Designing a minibinder against a glutaredoxin domain-containing protein

Our target is a glutaredoxin domain-containing protein from Saccharomycetaceae.

Target sequence: MSTVADYELKAKELISSNKFFQLIANWCPDCQYTNSILTKFDVLQRFKTLDIGDLPKDEQETWRVAFKNVTGSRNLPTIFIDGRIWATETEIHNCEDGNVLPAKFKEAGLL

Starting minibinder: NNESDPERLRRQKRLFLAEVRRKTRQYEQFLRDNKYDPDQQREIYGSFKRMFRRAFRKHIGRPDQLRFYRRQFRKYGQRLLRIMRSQ

The predicted pose of the binder on its target:
Amino acid sequence: MSTVADYELKAKELISSNKFFQLIANWCPDCQYTNSILTKFDVLQRFKTLDIGDLPKDEQETWRVAFKNVTGSRNLPTIFIDGRIWATETEIHNCEDGNVLPAKFKEAGLL
Amino acid sequence: NNESDPERLRRQKRLFLAEVRRKTRQYEQFLRDNKYDPDQQREIYGSFKRMFRRAFRKHIGRPDQLRFYRRQFRKYGQRLLRIMRSQ
Repeated sequence: MSTVADYELKAKELISSNKFFQLIANWCPDCQYTNSILTKFDVLQRFKTLDIGDLPKDEQETWRVAFKNVTGSRNLPTIFIDGRIWATETEIHNCEDGNVLPAKFKEAGLL
Repeated sequence: NNESDPERLRRQKRLFLAEVRRKTRQYEQFLRDNKYDPDQQREIYGSFKRMFRRAFRKHIGRPDQLRFYRRQFRKYGQRLLRIMRSQ
């Protein structure tokens, strides 16, 4: 049986090994929104995605605790670029409302 | 700018209501498509609340309209709560 510490090591590896990484759950409307934006800009395929939504409930919580311990965030979604938290749903919405998504994606190396 | 303040507010309310009606239906369909546990329901309702607040800030964003906002939020929020209670 895996421990929270094991999940923390996995979380660190996912974030450090993938320039573009995201933590999501498929039952979360915020994750559906951000994925729709990534799809619209044809950049979703550049992301390593950990989708915990189909995992047993206790495992979903263990992943979220692990990411909170490692990064300070248990939010769904959390988008990581270059090993750091880059955005959550709120930031993506703000960029869309401000018509600055292409510029922000370009700045991040996604476009 | 030749639009009066009451005309602008009426337009702003119309745009706000159009957005929240559309998005509330999306949340309702999302909730009907699956059964969610109480923790998931709280997260989904939180997402709905943030959407509603964002729509208000985007289209109206006036402190003197907060009673209108709260009234609308209760109305649309009850639709979601009814679906959640049926799960």

Every structure and binding effect we discuss is a computed prediction rather than a measurement.

1. We begin with R50E, in the binder's second helix, where the arginine forms a salt bridge with the target's D30. Modelling suggests poorer binding, so the starting design remains our template. The glutamate finds no steady partner, probably because an acid cannot stand in for a positive charge beside D30.

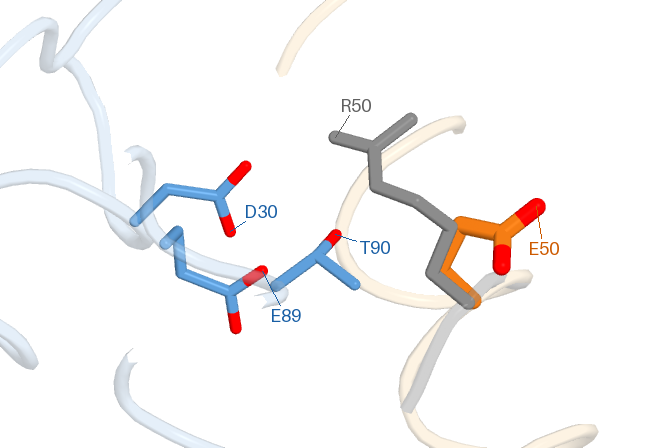
R50E near the target's D30, E89 and T90, with the old side chain in gray, the new one in orange and target residues in blue. Throughout, dashed lines are the polar contacts of just the one model drawn; the text goes by what most predictions agree on, which may be fewer bonds.

2. One turn along, the binder's R54 pairs with the target's E89 and both packs against and hydrogen-bonds to H93. When it comes to R54K, predicted binding gets much worse. The variant cannot be docked with confidence. Lysine keeps the charge, so arginine's reach and flat, hydrogen-bonding tip may be what matters.

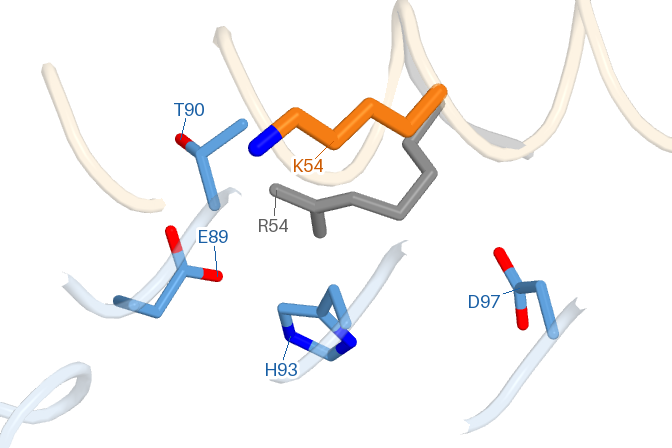
R54K, laid onto the earlier design's pose, near the target's E89, H93 and D97.

3. R54G removes that same side chain, the partner of the target's E89 and H93. The computed effect is detrimental. Glycine makes no lasting contact, and new packing of the binder's K58 against the target's D97 apparently cannot compensate. The contacts do not explain why glycine costs less than lysine.

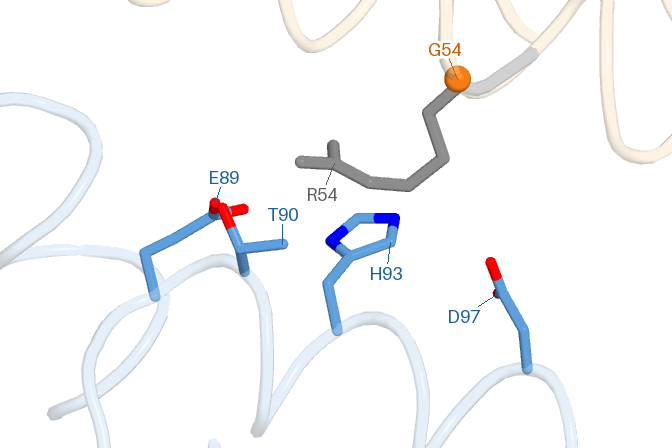
R54G near the target's E89, H93 and D97.

4. D37G is in the loop between the binder's first and second helices, where the aspartate rests against the target's K57 in a salt bridge. Against the template, the prediction comes out negative. Glycine loses the contact, and the binder's D39 also loses its bridge to K57, suggesting that D37 helps position the loop.

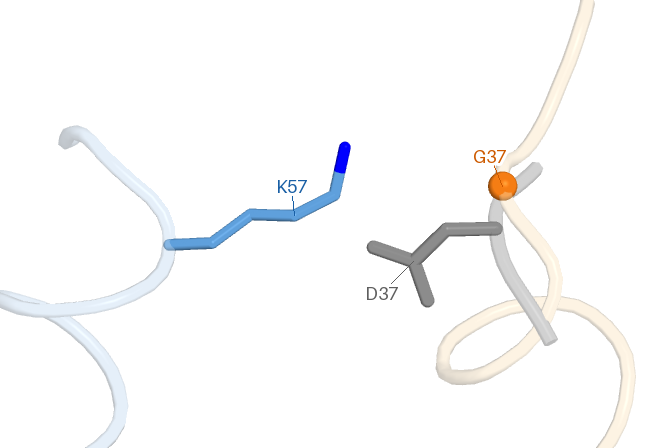
D37G near the target's K57.

5. With R50K, we return to the arginine that pairs with the target's D30. This variant is probably the stronger binder, and it becomes the template. Lysine keeps the bridge to D30 and adds one to the target's E89. Alongside R50E, this suggests that the site wants a positive charge shared between these acids.

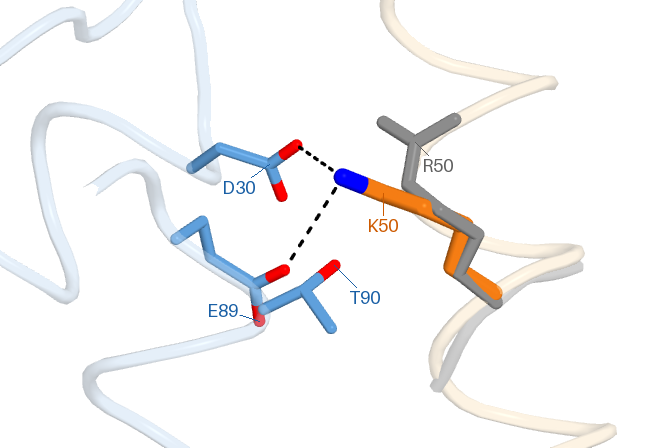
R50K near the target's D30, E89 and T90.

6. M51W changes the next binder residue, a methionine with no steady hold on the target. Modelling suggests better binding, and we carry it forward. The tryptophan makes no steady contact either. Meanwhile, the binder's F30 and Y36 leave the target's W27, and its K58 loses a bridge to the target's D97. The contacts leave this gain unexplained.

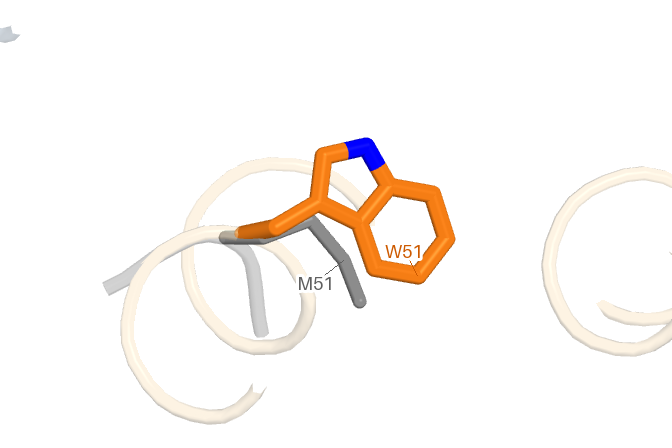
M51W, with no target residue close enough to be drawn.

7. D37E lengthens the loop aspartate that pairs with the target's K57. Here, predicted binding gets much worse. Despite having the same charge, glutamate fails to hold K57, although the binder's F30 and Y36 return to the target's W27. With D37G in mind, we can infer that both charge and length matter.

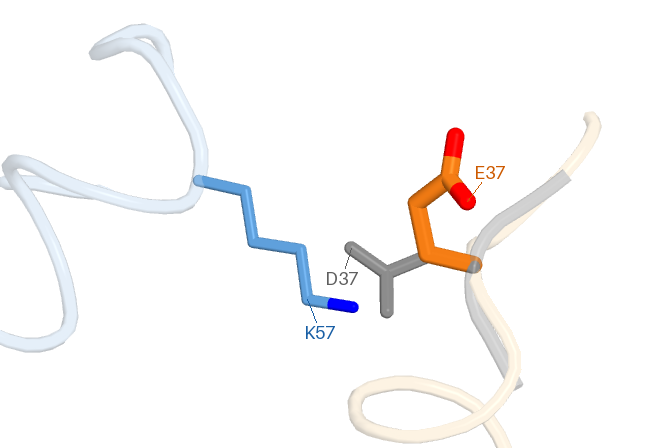
D37E near the target's K57.

8. E43T alters a glutamate in the second helix that lies against the target's W27 and forms a salt bridge with R64. The modelled effect is unfavorable. Threonine keeps W27 but offers R64 only a hydrogen bond, and the lost charge pairing is the likely cost. Elsewhere, the binder's Q40 gains a hydrogen bond to the target's Q60 and its I44 reaches W27, but its D39 approaches the like-charged target residue E61.

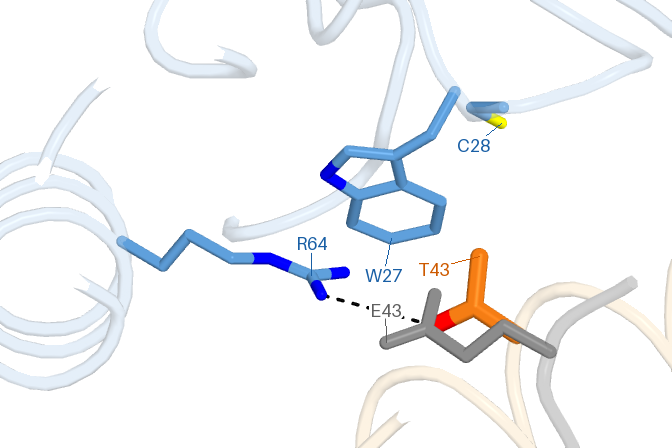
E43T near the target's W27, C28 and R64.

9. S47P replaces a serine, within the same helix, that touches the target's P29 and hydrogen-bonds to D30. The computed outcome is strongly negative, and no reliable bound arrangement emerges. Proline lacks the hydroxyl and tends to kink helices, so it may disturb both the contact and the surrounding binding face.

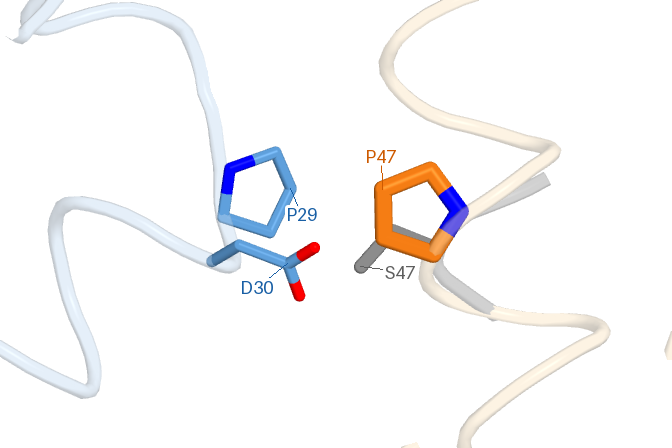
S47P near the target's P29 and D30.

10. Next comes I44R, where the binder's isoleucine packs against the target's P29. Versus the template, this variant is probably a far weaker binder. Its placement on the target becomes uncertain. A long, charged side chain plausibly makes a poor substitute for a compact, greasy one against the proline ring.

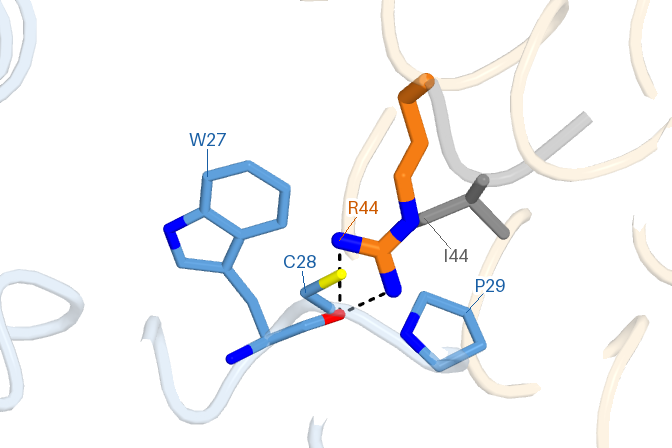
I44R near the target's W27, C28 and P29.

11. Q40N shortens a glutamine, early in the second helix, that leans on the target's W27. Modelling suggests better binding, making this our new template. Asparagine stays against W27 and adds a hydrogen bond to the target's K57. The shorter side chain seems to put its amide just where that lysine can use it.

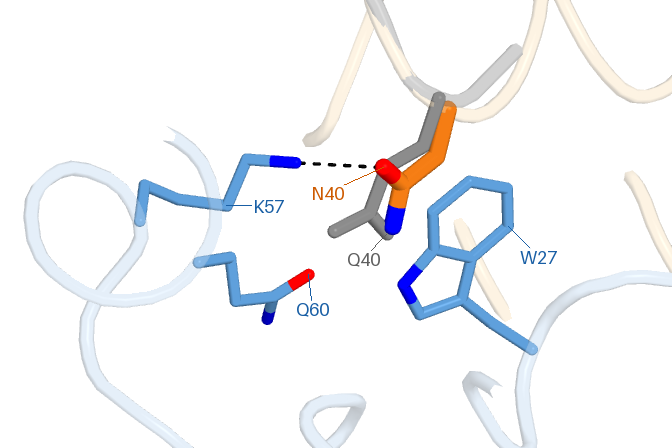
Q40N near the target's W27, K57 and Q60.

12. S47K revisits the serine beside the target's P29 and D30. For this mutation, predicted binding gets worse. Lysine forms a salt bridge with D30, touches the target's C28 and hydrogen-bonds to the backbone of L76, while the binder's I44 gains W27. Yet position 47 no longer touches P29. Attractive new contacts may not repay the cost of fitting a long side chain here.

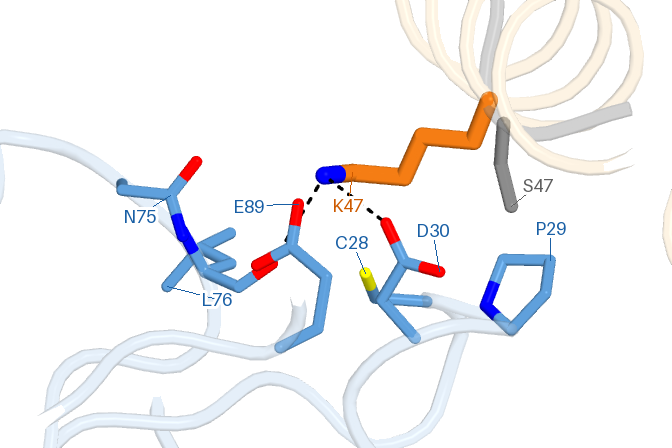
S47K near the target's C28, P29, D30 and L76.

13. Now consider R54I. In the current template, this arginine still rests on the target's H93, but hydrogen-bonds to N94 and pairs with D97. The computed effect is detrimental. Isoleucine keeps only the H93 packing, and the binder's S47 slips off the target's P29. As with lysine and glycine, arginine's combination of reach and polar bonding appears hard to replace.

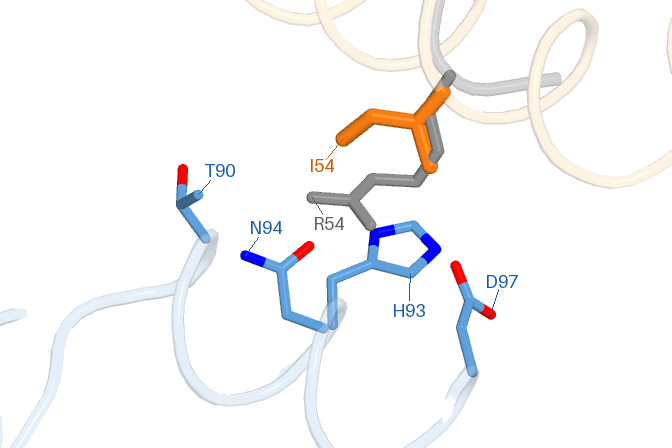
R54I near the target's H93, N94 and D97.

14. We try S47P on the template that now carries N40, with the serine still contacting the target's P29 and D30. The prediction is again strongly negative, and the complex has no dependable geometry. The improvement at position 40 apparently cannot offset a proline inside this helix.

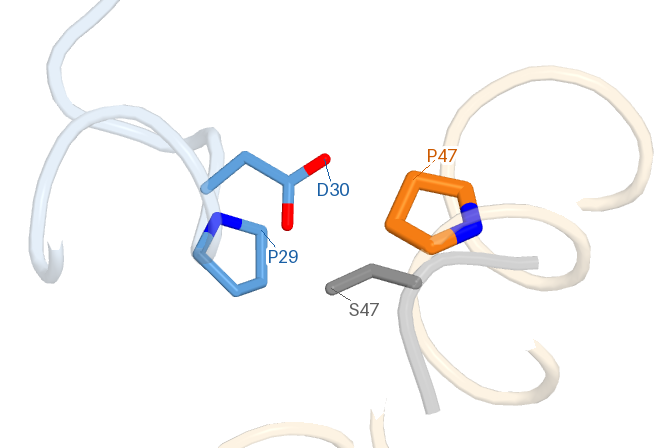
S47P in the N40 template, near the target's P29 and D30.

15. N40M replaces the asparagine that touches the target's W27 and hydrogen-bonds to K57. This variant is probably a much weaker binder than the template. Methionine keeps W27 but loses the hydrogen bond, while the binder's D39 settles against K57. Glutamine and methionine both reach W27, so asparagine's advantage likely comes from its short, polar end.

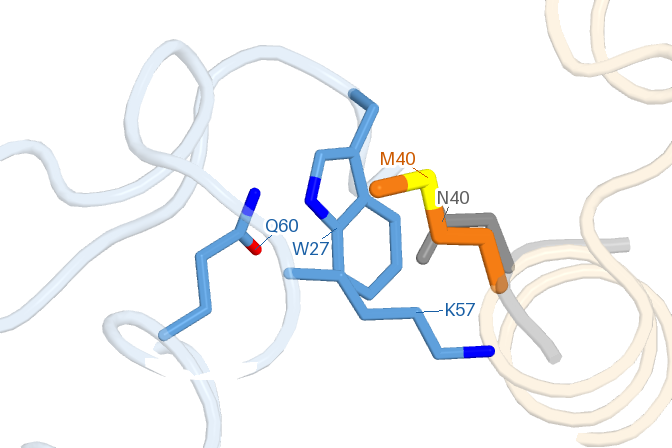
N40M near the target's W27, K57 and Q60.

16. E43S takes us back to the glutamate that contacts the target's W27 and R64. Modelling suggests poorer binding. Serine still touches W27 but no longer engages R64. Together with threonine, this argues that a small hydroxyl side chain cannot replace an acid long enough to pair with the arginine.

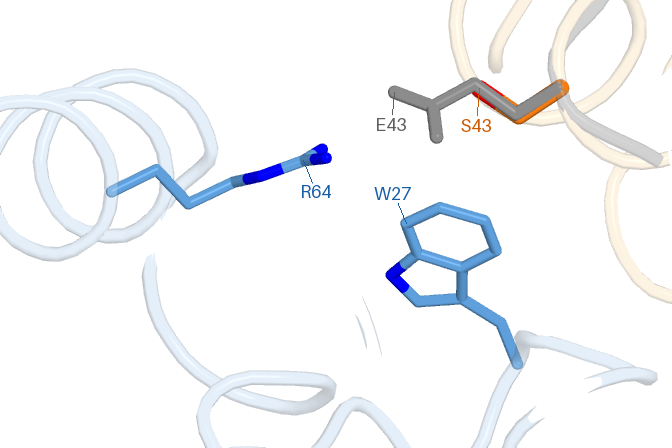
E43S near the target's W27 and R64.

17. S47Y puts an aromatic ring in place of the serine that meets the target's P29 and D30. Predicted binding gets much worse. Tyrosine packs against the target's C28, P29 and D30 and bonds to the backbone of L76, and the binder's K58 regains its bridge to the target's D97. However, the hydrogen bond to D30 is gone, and, as with lysine, bulk may be the problem.

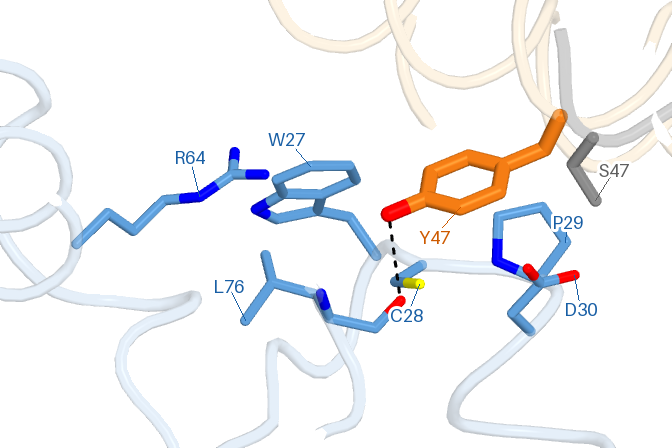
S47Y near the target's C28, P29, D30 and L76.

The best design overall therefore carries R50K, M51W and Q40N. It is predicted to bind far better than the starting design, with a confidently modelled interface.

Final sequence: NNESDPERLRRQKRLFLAEVRRKTRQYEQFLRDNKYDPDNQREIYGSFKKWFRRAFRKHIGRPDQLRFYRRQFRKYGQRLLRIMRSQ

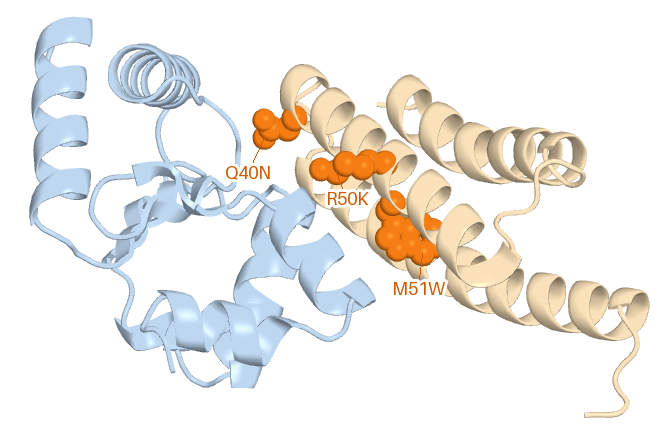
The final complex, with the target in pale blue, the binder in pale orange and the side chains changed by Q40N, R50K and M51W as orange spheres.

So what does this target want? The predictions favor a binder whose second helix combines snug packing with well-placed charges. The target's P29 is covered by the binder's hydrophobic I44, along with Y27 and F30 from the first helix, which we have not varied. Next to these, position 47 favors a small serine that hydrogen-bonds to the target's D30.

The target's basic residues call for acids and amides of particular lengths: aspartate at 37 and asparagine at 40 for K57, and glutamate at 43 for R64, with positions 40 and 43 also resting on the target's W27. Its acidic residues call for lysine at 50, between D30 and E89, and arginine at 54, which spans H93, N94 and D97. Tryptophan is favored over methionine at 51, for reasons the contacts do not reveal.

The predictions argue against an acid at 50, arginine at 44, proline or bulk at 47, methionine at 40, and dropping the charge at 37, 43 or 54. They also caution against assuming that similar residues are interchangeable: swapping arginine for lysine helps at 50 but is very costly at 54, and so is lengthening aspartate to glutamate at 37.